# Tuning a nanobody against a DUF1488 protein

The target is a DUF1488 domain-containing protein from Bradyrhizobium, possibly just one domain of it. The binder is a 114-residue nanobody.

Target sequence: MDGFKIKIARIEIISPNERGEDLRLAFQFESDQTSFSLPVFLNSREFDDTEVVEVARSKLYEVFRQLCDQCKVWQLSDDERRKLASINARPAS

Starting nanobody: QVQLVESGGGLVQAGGSLRLSCAASGSSSRFTIMGWYRQAPGKQRELVAAIILQITIQYADSVKGRFTLSRDNAKNTVYLQMNSLKPEDTAVYYCNVIARGEYWGQGTQVTVSS

Backbone model:
């Protein structure tokens, strides 16, 4: 995986949620293998315009760190990858 | 502290145009959000248009294509150009600024006669 192109695709004011967050930043992540979007919510009153993006990125880092830790057991060893590929390999026709 | 001075409201016939101005004065020009809300009698205040992070502009669906929000950064002033006005645009329009806190103008009446 050669990395992701990351951008903020949309910034919008929304009705405040239960935490008072009224600003939604939709991040778009694109790589050769996958594409997805994640929203980040902030209370617009807590930050100036120069801080909002940095804070949003910091919140996303924590999400990714937690997900990485949770998915750690999904890793396959090289042997496991090879074994699964040989089971699914089609015989030569 | 931010103080907001609104101007440009009034009475206009349907199909007409008005331009609202909101000049911000006080300590800072670093605004997270700057724009306009409106409130008609008996209704809740609603977003009309806002500049977010000095990057993007959000409009209410009911005003898209008719209203244009712009900002003069040197004057800390936001303008709402309202074209093709309809009677349902009749409301008090409030300037709103978010800059480590939330600030509101006094409101300016816009009345659109049929």
């Amino acid at each position: 995986m050669d990395g992701f192109k990351i951008k903020i695709a949309r910034i919008e004011i929304i009705s405040p949620n239960e935490r008072g967050e009224d600003l939604r930043l939709a991040f778009q992540f694109e790589s050769d293998q996958t594409s997805f979007s994640l929203p980040v919510f902030l209370n617009s009153r807590e930050f100036d315009d120069t801080e909002v993006v940095e804070v949003a990125r910091s919140k996303l880092y924590e999400v990714f760190r937690q997900l990485c830790d949770q998915c750690k057991v999904w890793q396959l060893s090289d042997d496991e990858r090879r074994k699964l590929a040989s089971i699914n390999a089609r015989p030569a026709s | 502290q931010v103080q907001l001075v609104e101007s440009g409201g009034g009475l206009v016939q349907a199909g007409g145009s008005l331009r609202l101005s909101c000049a911000a004065s006080g300590s800072s020009s670093r605004f997270t959000i700057m724009g306009w809300y409106r409130q008609a009698p008996g209704k809740q205040r609603e977003l009309v248009a806002a500049i977010i992070l000095q990057i993007t502009i959000q409009y209410a669906d009911s005003v898209k294509g008719r209203f244009t929000l712009s900002r003069d950064n040197a004057k800390n002033t936001v303008y709402l150009q309202m074209n093709s006005l309809k009677p349902e645009d009749t409301a008090v329009y409030y300037c709103n600024v978010i800059a480590r806190g939330e600030y509101w103008g006094q409101g300016t009446q816009v009345t659109v006669s049929s």

The target's site joins strand residues (Ile11 to Ile13, Asp22, Leu23) with a largely acidic stretch of helix and loop from Ser44 to Val52. Numbering is sequential along each chain and follows no antibody scheme.

All structures and binding effects here are predicted; none are measured. Each trial modifies the incumbent, the best design so far.

## Q58K

The binder's Gln58, in CDR2, lies against target Glu12 and Ile13 and hydrogen-bonds to the Ile13 backbone. Is the Q58K variant predicted to bind more strongly?

No, far more weakly, with no reliable pose. Lysine might seem to suit Glu12, but it probably cannot reproduce the amide's backbone bond.

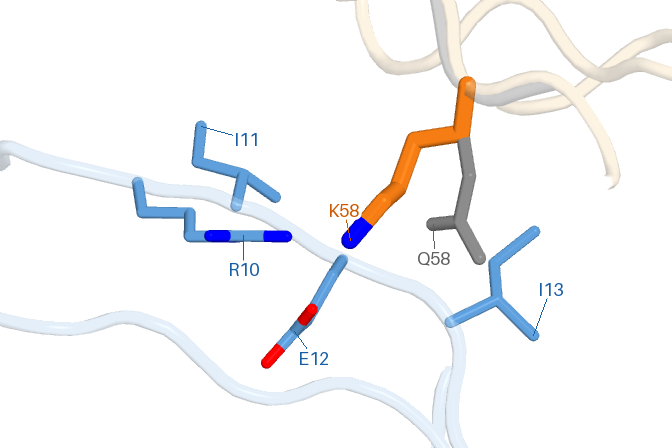
Q58K laid onto the earlier pose near target Glu12 and Ile13, with the old side chain gray, the new one orange and target residues blue. In every panel, a dashed line is a polar contact in that particular model; the text counts only contacts that most of the models share.

## Q58H/E102W

Histidine replaces the same glutamine, and tryptophan replaces CDR3's Glu102, which forms a salt bridge with target Arg45. Which direction does predicted binding move?

Sharply downward, and the binder's placement becomes uncertain. Both substitutions remove a polar partner, so either could be responsible.

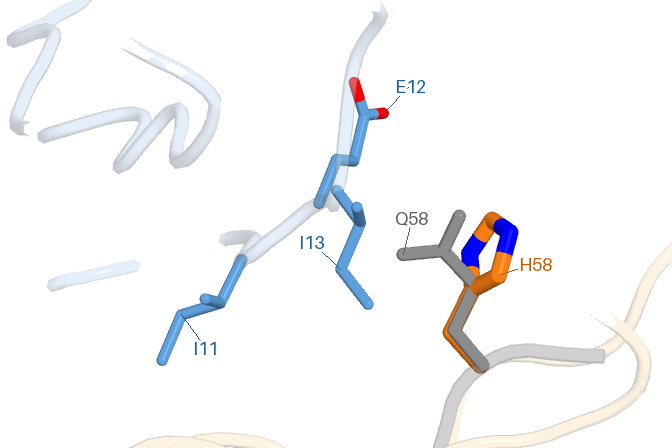
Q58H beside target Ile11, Glu12 and Ile13.

## R100N

Arg100, in CDR3, pairs with target Glu51 and hydrogen-bonds to the backbone of target Glu46. Does R100N compromise predicted binding?

Yes, it does. Asn100 only grazes target Arg45, and binder Gly101 loses its backbone bond to that residue. Asparagine seems to lack the reach and charge to secure the loop.

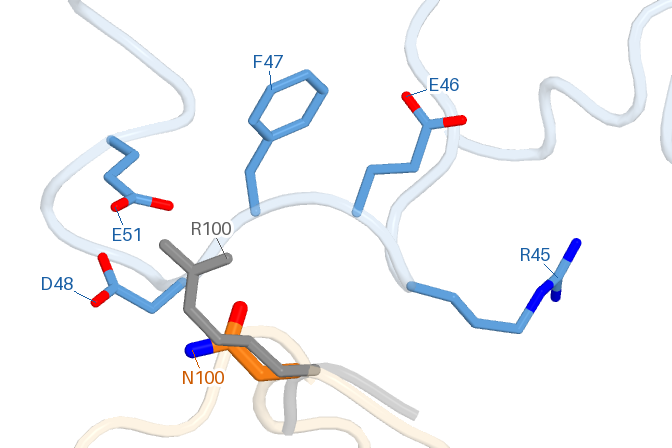
R100N with target Arg45 to Asp48 and Glu51.

## I98F

Ile98, in CDR3, rests against target Ser44 and Arg45. Can you order I98F without worrying about losing binding?

No, binding is expected to drop steeply, and no convincing pose emerges. A rigid aromatic ring may fit poorly among these polar residues.

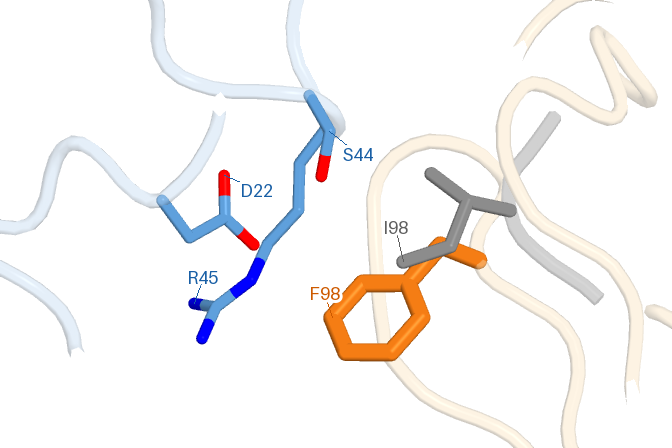
I98F near target Asp22, Ser44 and Arg45.

## E102G

Glycine removes the binder's Glu102 side chain, which both lies along target Arg45 and pairs with its charge. What does that do to predicted affinity?

It reduces it greatly, leaving no dependable pose. The lost salt bridge is a likely cause, though glycine may also loosen the loop.

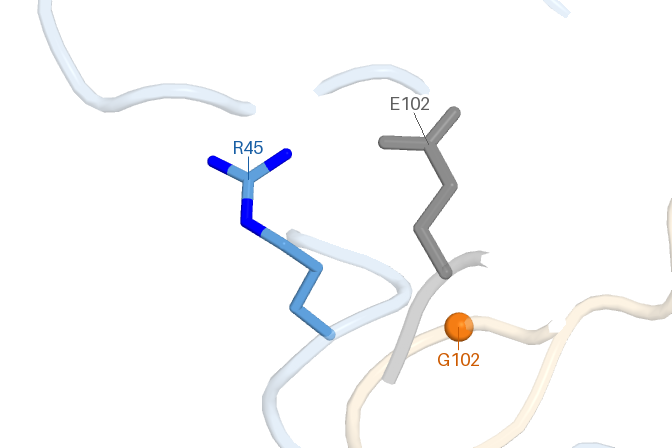
E102G beside target Arg45.

## T32F/T56V

Thr32, in CDR1, hydrogen-bonds to the backbone of target Phe47 and Asp49, while CDR2's Thr56 brushes target Ile11. Is the double variant a better, worse or equivalent binder?

A worse one, by prediction. Phe32 contacts target Leu23, Ser44, Asp48, Asp49 and Val52, and Val56 still only brushes Ile11. Binder Arg100 gains a backbone bond to Phe47, but Leu53 leaves Ile11 and Gln54 loses its bond to Asp49. The ring may displace CDR2, though neither substitution is tested alone.

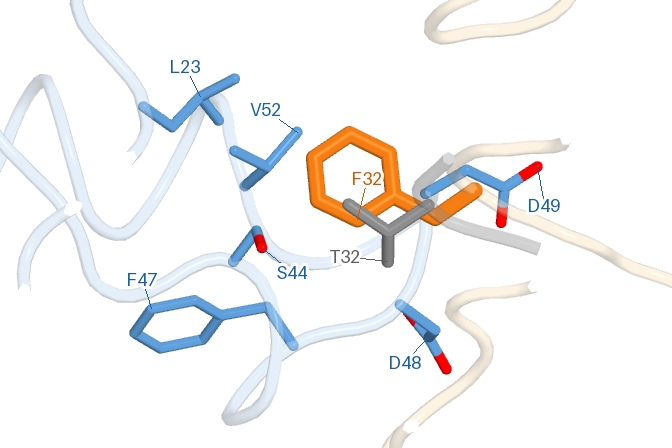
T32F among target Leu23, Ser44, Phe47 to Asp49 and Val52.

## I52R

Ile52, in CDR2, sits on the target strand from Ile11 to Ile13. Is I52R predicted to be a stronger binder?

No, a much weaker one, without a settled pose. A long, charged side chain probably cannot replace a compact hydrophobic one against the two target isoleucines.

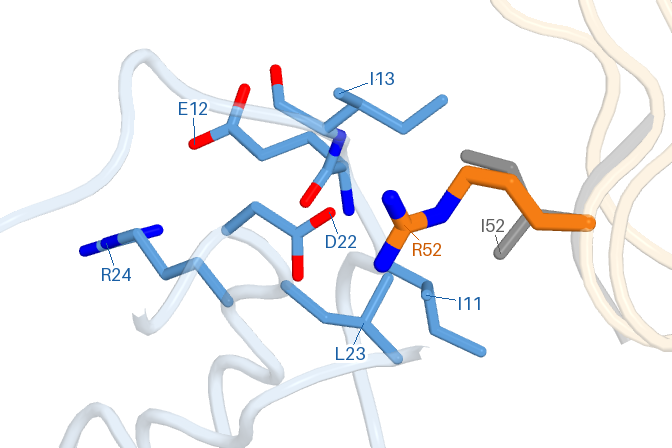
I52R laid onto the earlier pose near target Ile11 to Ile13 and Asp22 to Arg24.

## T32V

Valine keeps the shape of binder Thr32 but lacks the hydroxyl that bonds to the target backbone. Which way does predicted binding move?

Upward, and T32V joins the incumbent. Val32 nestles against target Asp48 and Val52. Binder Arg100 gains packing and a backbone bond with Phe47, although Arg30 loses its salt bridge to Asp49. A small nonpolar contact apparently outweighs the lost polar ones.

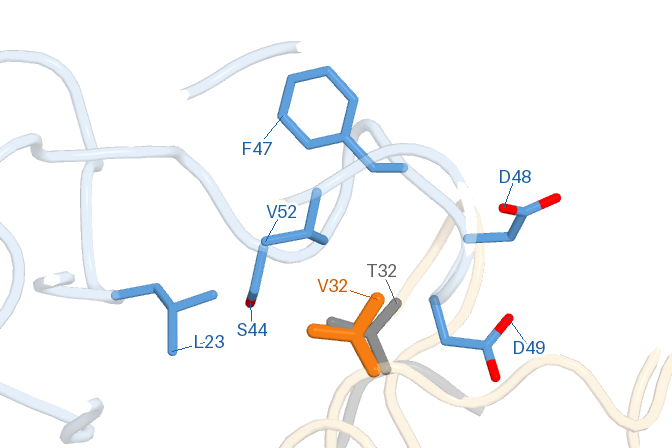
T32V among target Leu23, Ser44, Phe47 to Asp49 and Val52.

## F31G/I52P

Phe31, in CDR1, only skims target Asp49, whereas Ile52 covers the target strand. Do glycine and proline here compromise predicted binding?

Yes, severely, and no trustworthy pose remains. Proline may distort CDR2 and glycine may destabilize CDR1; their effects cannot be separated.

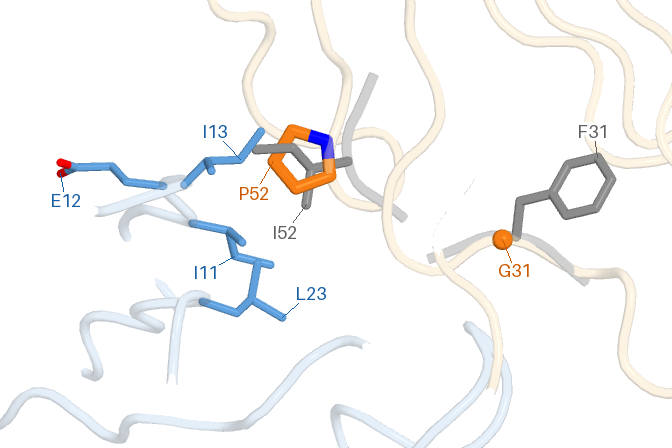
F31G/I52P, with target Ile11 to Ile13 and Leu23.

## I33M/L53K

The binder's Ile33 touches target Ile13, and its Leu53 meets target Ile11, Asp49 and Val52. Can you order this pair without risking binding?

No, predicted binding falls a long way and the pose is unresolved. Lysine may be unwelcome on a partly hydrophobic patch, but the flexible methionine could also contribute.

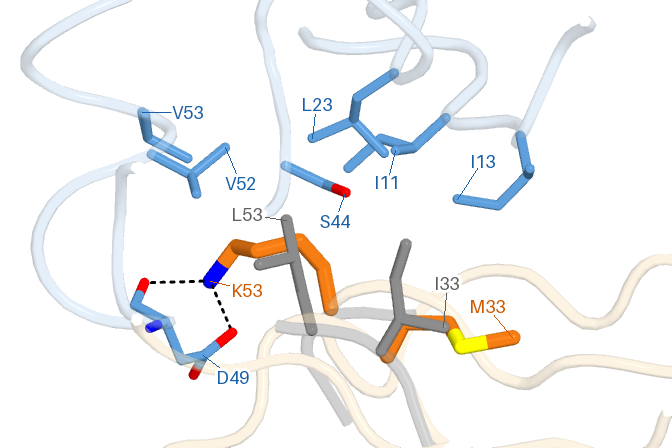
I33M/L53K near target Ile11, Ile13, Leu23, Ser44, Asp49 and Val52.

## V32I

Isoleucine adds one carbon to the binder's Val32, which rests on target Asp48 and Val52. What does this do to predicted affinity?

It lowers it markedly, even though Ile32 keeps those neighbors and adds target Ser44, Phe47 and Asp49. The fit may be shape-sensitive, but the contacts do not explain so large a loss.

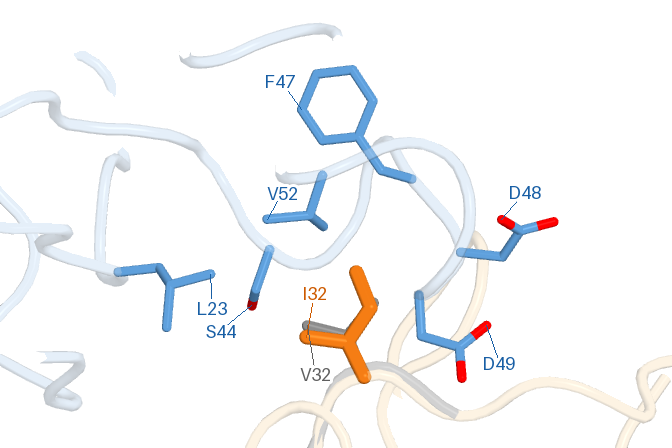
V32I among target Leu23, Ser44, Phe47 to Asp49 and Val52.

## A99G

Ala99, in CDR3, makes only glancing contact with target Phe47. Without its methyl group, is the binder better, worse or equivalent?

Better, as modelled, so A99G is carried forward. Gly99 itself makes only light contacts, but binder Arg100 gains a backbone bond to target Arg45, Arg30 gains one to Asp49, and Val32 reaches Ser44. Glycine may let the loops settle closer.

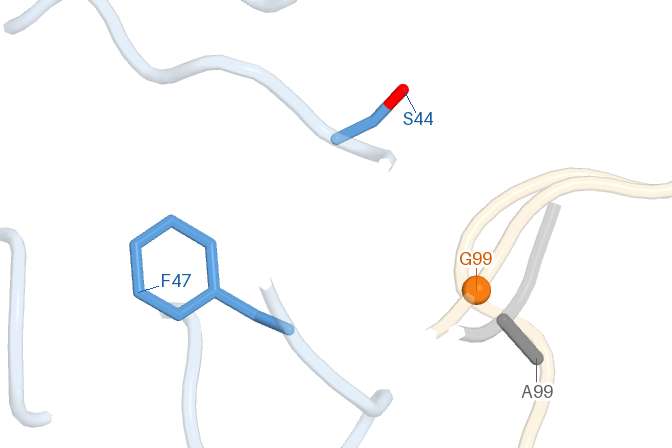
A99G near target Ser44 and Phe47.

## I52N/Q54Y

In CDR2, Ile52 lies across target Ile11 to Ile13, and Gln54 hydrogen-bonds to target Asp49. Is the variant with asparagine and tyrosine predicted to bind more strongly?

No, far less strongly, with no credible pose. Losing hydrophobic cover at position 52 would fit the earlier trials there, but tyrosine may share the blame.

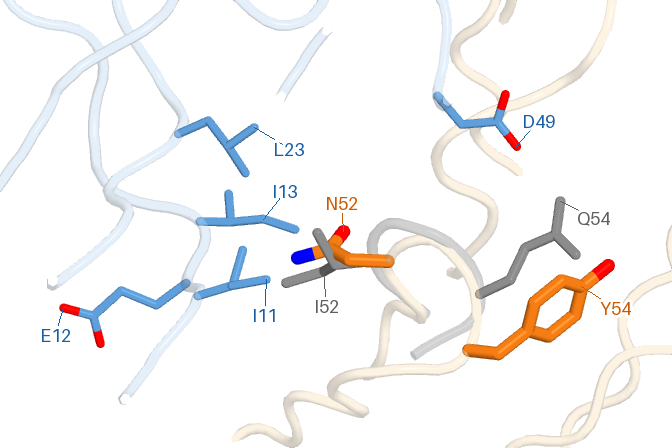
I52N/Q54Y laid onto the earlier pose near target Ile11 to Ile13, Leu23 and Asp49.

## T56L/I98R

The binder's Thr56 hardly reaches target Ile11, and its Ile98 lies against target Ser44 and Arg45. Which direction does predicted binding take with leucine and arginine?

Upward, and both enter the incumbent. Leu56 packs against Ile11, while Arg98 stays on Arg45 and forms a salt bridge with target Asp22. Binder Ile33 also reaches Ser44. Either substitution could drive the gain; unlike phenylalanine, arginine offers flexibility and a charge that complements Asp22.

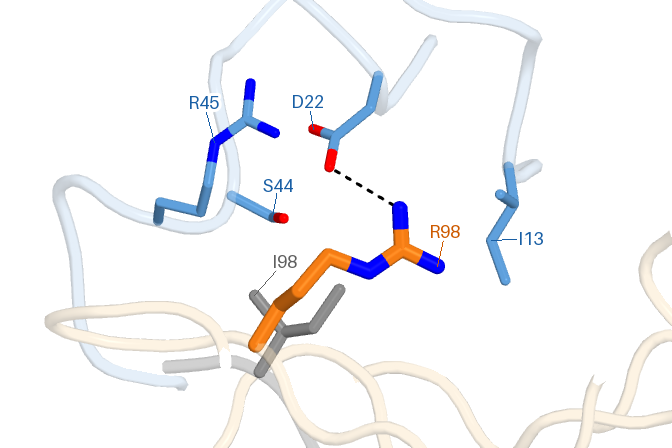
I98R near target Ile13, Asp22, Ser44 and Arg45.

## V32I/E102Y

The binder's Val32 now touches target Ser44, Asp48 and Val52, and Glu102 still pairs with target Arg45. Do isoleucine and tyrosine compromise predicted binding?

Yes, heavily. Ile32 adds target Phe47, and Tyr102 lies on Arg45 without a salt bridge. Binder Arg98 shifts from Arg45 to Ser44, which gains a backbone bond with Gly99 but loses Ile33. V32I was costly alone, so tyrosine's share is unclear.

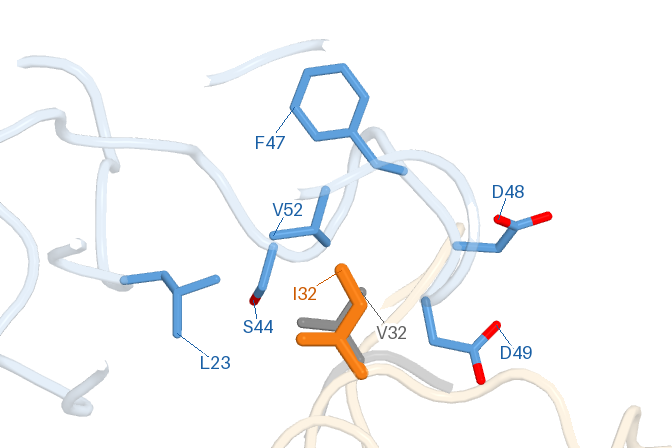
V32I among target Leu23, Ser44, Phe47 to Asp49 and Val52.

## M34L

Met34, in CDR1, has no lasting contact with the target. Can you order M34L without worrying about losing binding?

Yes, predicted binding holds about steady, and the incumbent stays. Leu34 also stays clear of the target, which probably explains the tolerance. Small shifts elsewhere, including binder Arg30 leaving target Thr50 and pairing with Asp48, bring no net gain.

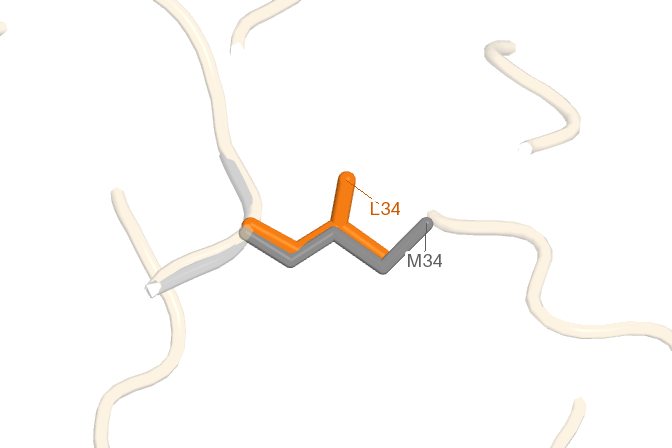
M34L, with no target residue close enough to be drawn.

## What this target wants

The best design carries T32V/T56L/I98R/A99G. It is predicted to bind far better than the start, with a confidently modelled interface.

Final nanobody: QVQLVESGGGLVQAGGSLRLSCAASGSSSRFVIMGWYRQAPGKQRELVAAIILQILIQYADSVKGRFTLSRDNAKNTVYLQMNSLKPEDTAVYYCNVRGRGEYWGQGTQVTVSS

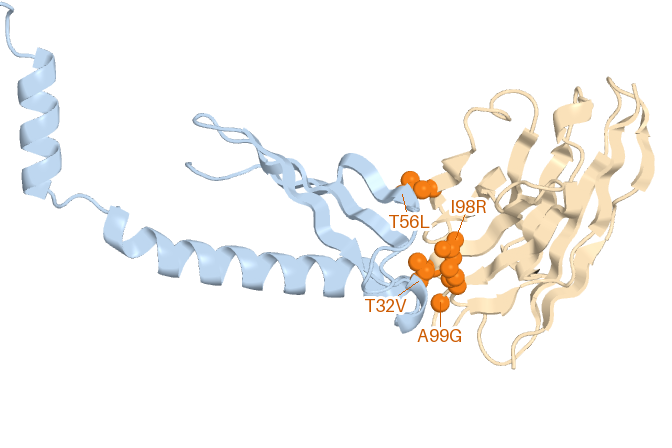
The final complex, with the target pale blue, the binder pale orange and side chains that differ from the start as orange spheres.

On the target strand around Ile11 and Ile13, the predictions favor aliphatic cover from binder Ile33, Ile52, Leu56 and framework Leu47, with Gln58 bonding to the backbone. Beside target Val52, they favor Leu53 and a compact valine at position 32.

Elsewhere they favor matched charges: binder Arg98 with target Asp22, Arg100 with Glu51, Glu102 with Arg45, and Arg30 with Asp49, which also bonds to Gln54. Glycine at 99 appears to help CDR3 meet the target backbone.

The predictions argue against replacing Ile52 or Gln58, removing the charge at 100 or 102, enlarging Val32, or placing phenylalanine at 98. Although the site is acidic, added positive charge appears only in an improved design where it forms a specific salt bridge.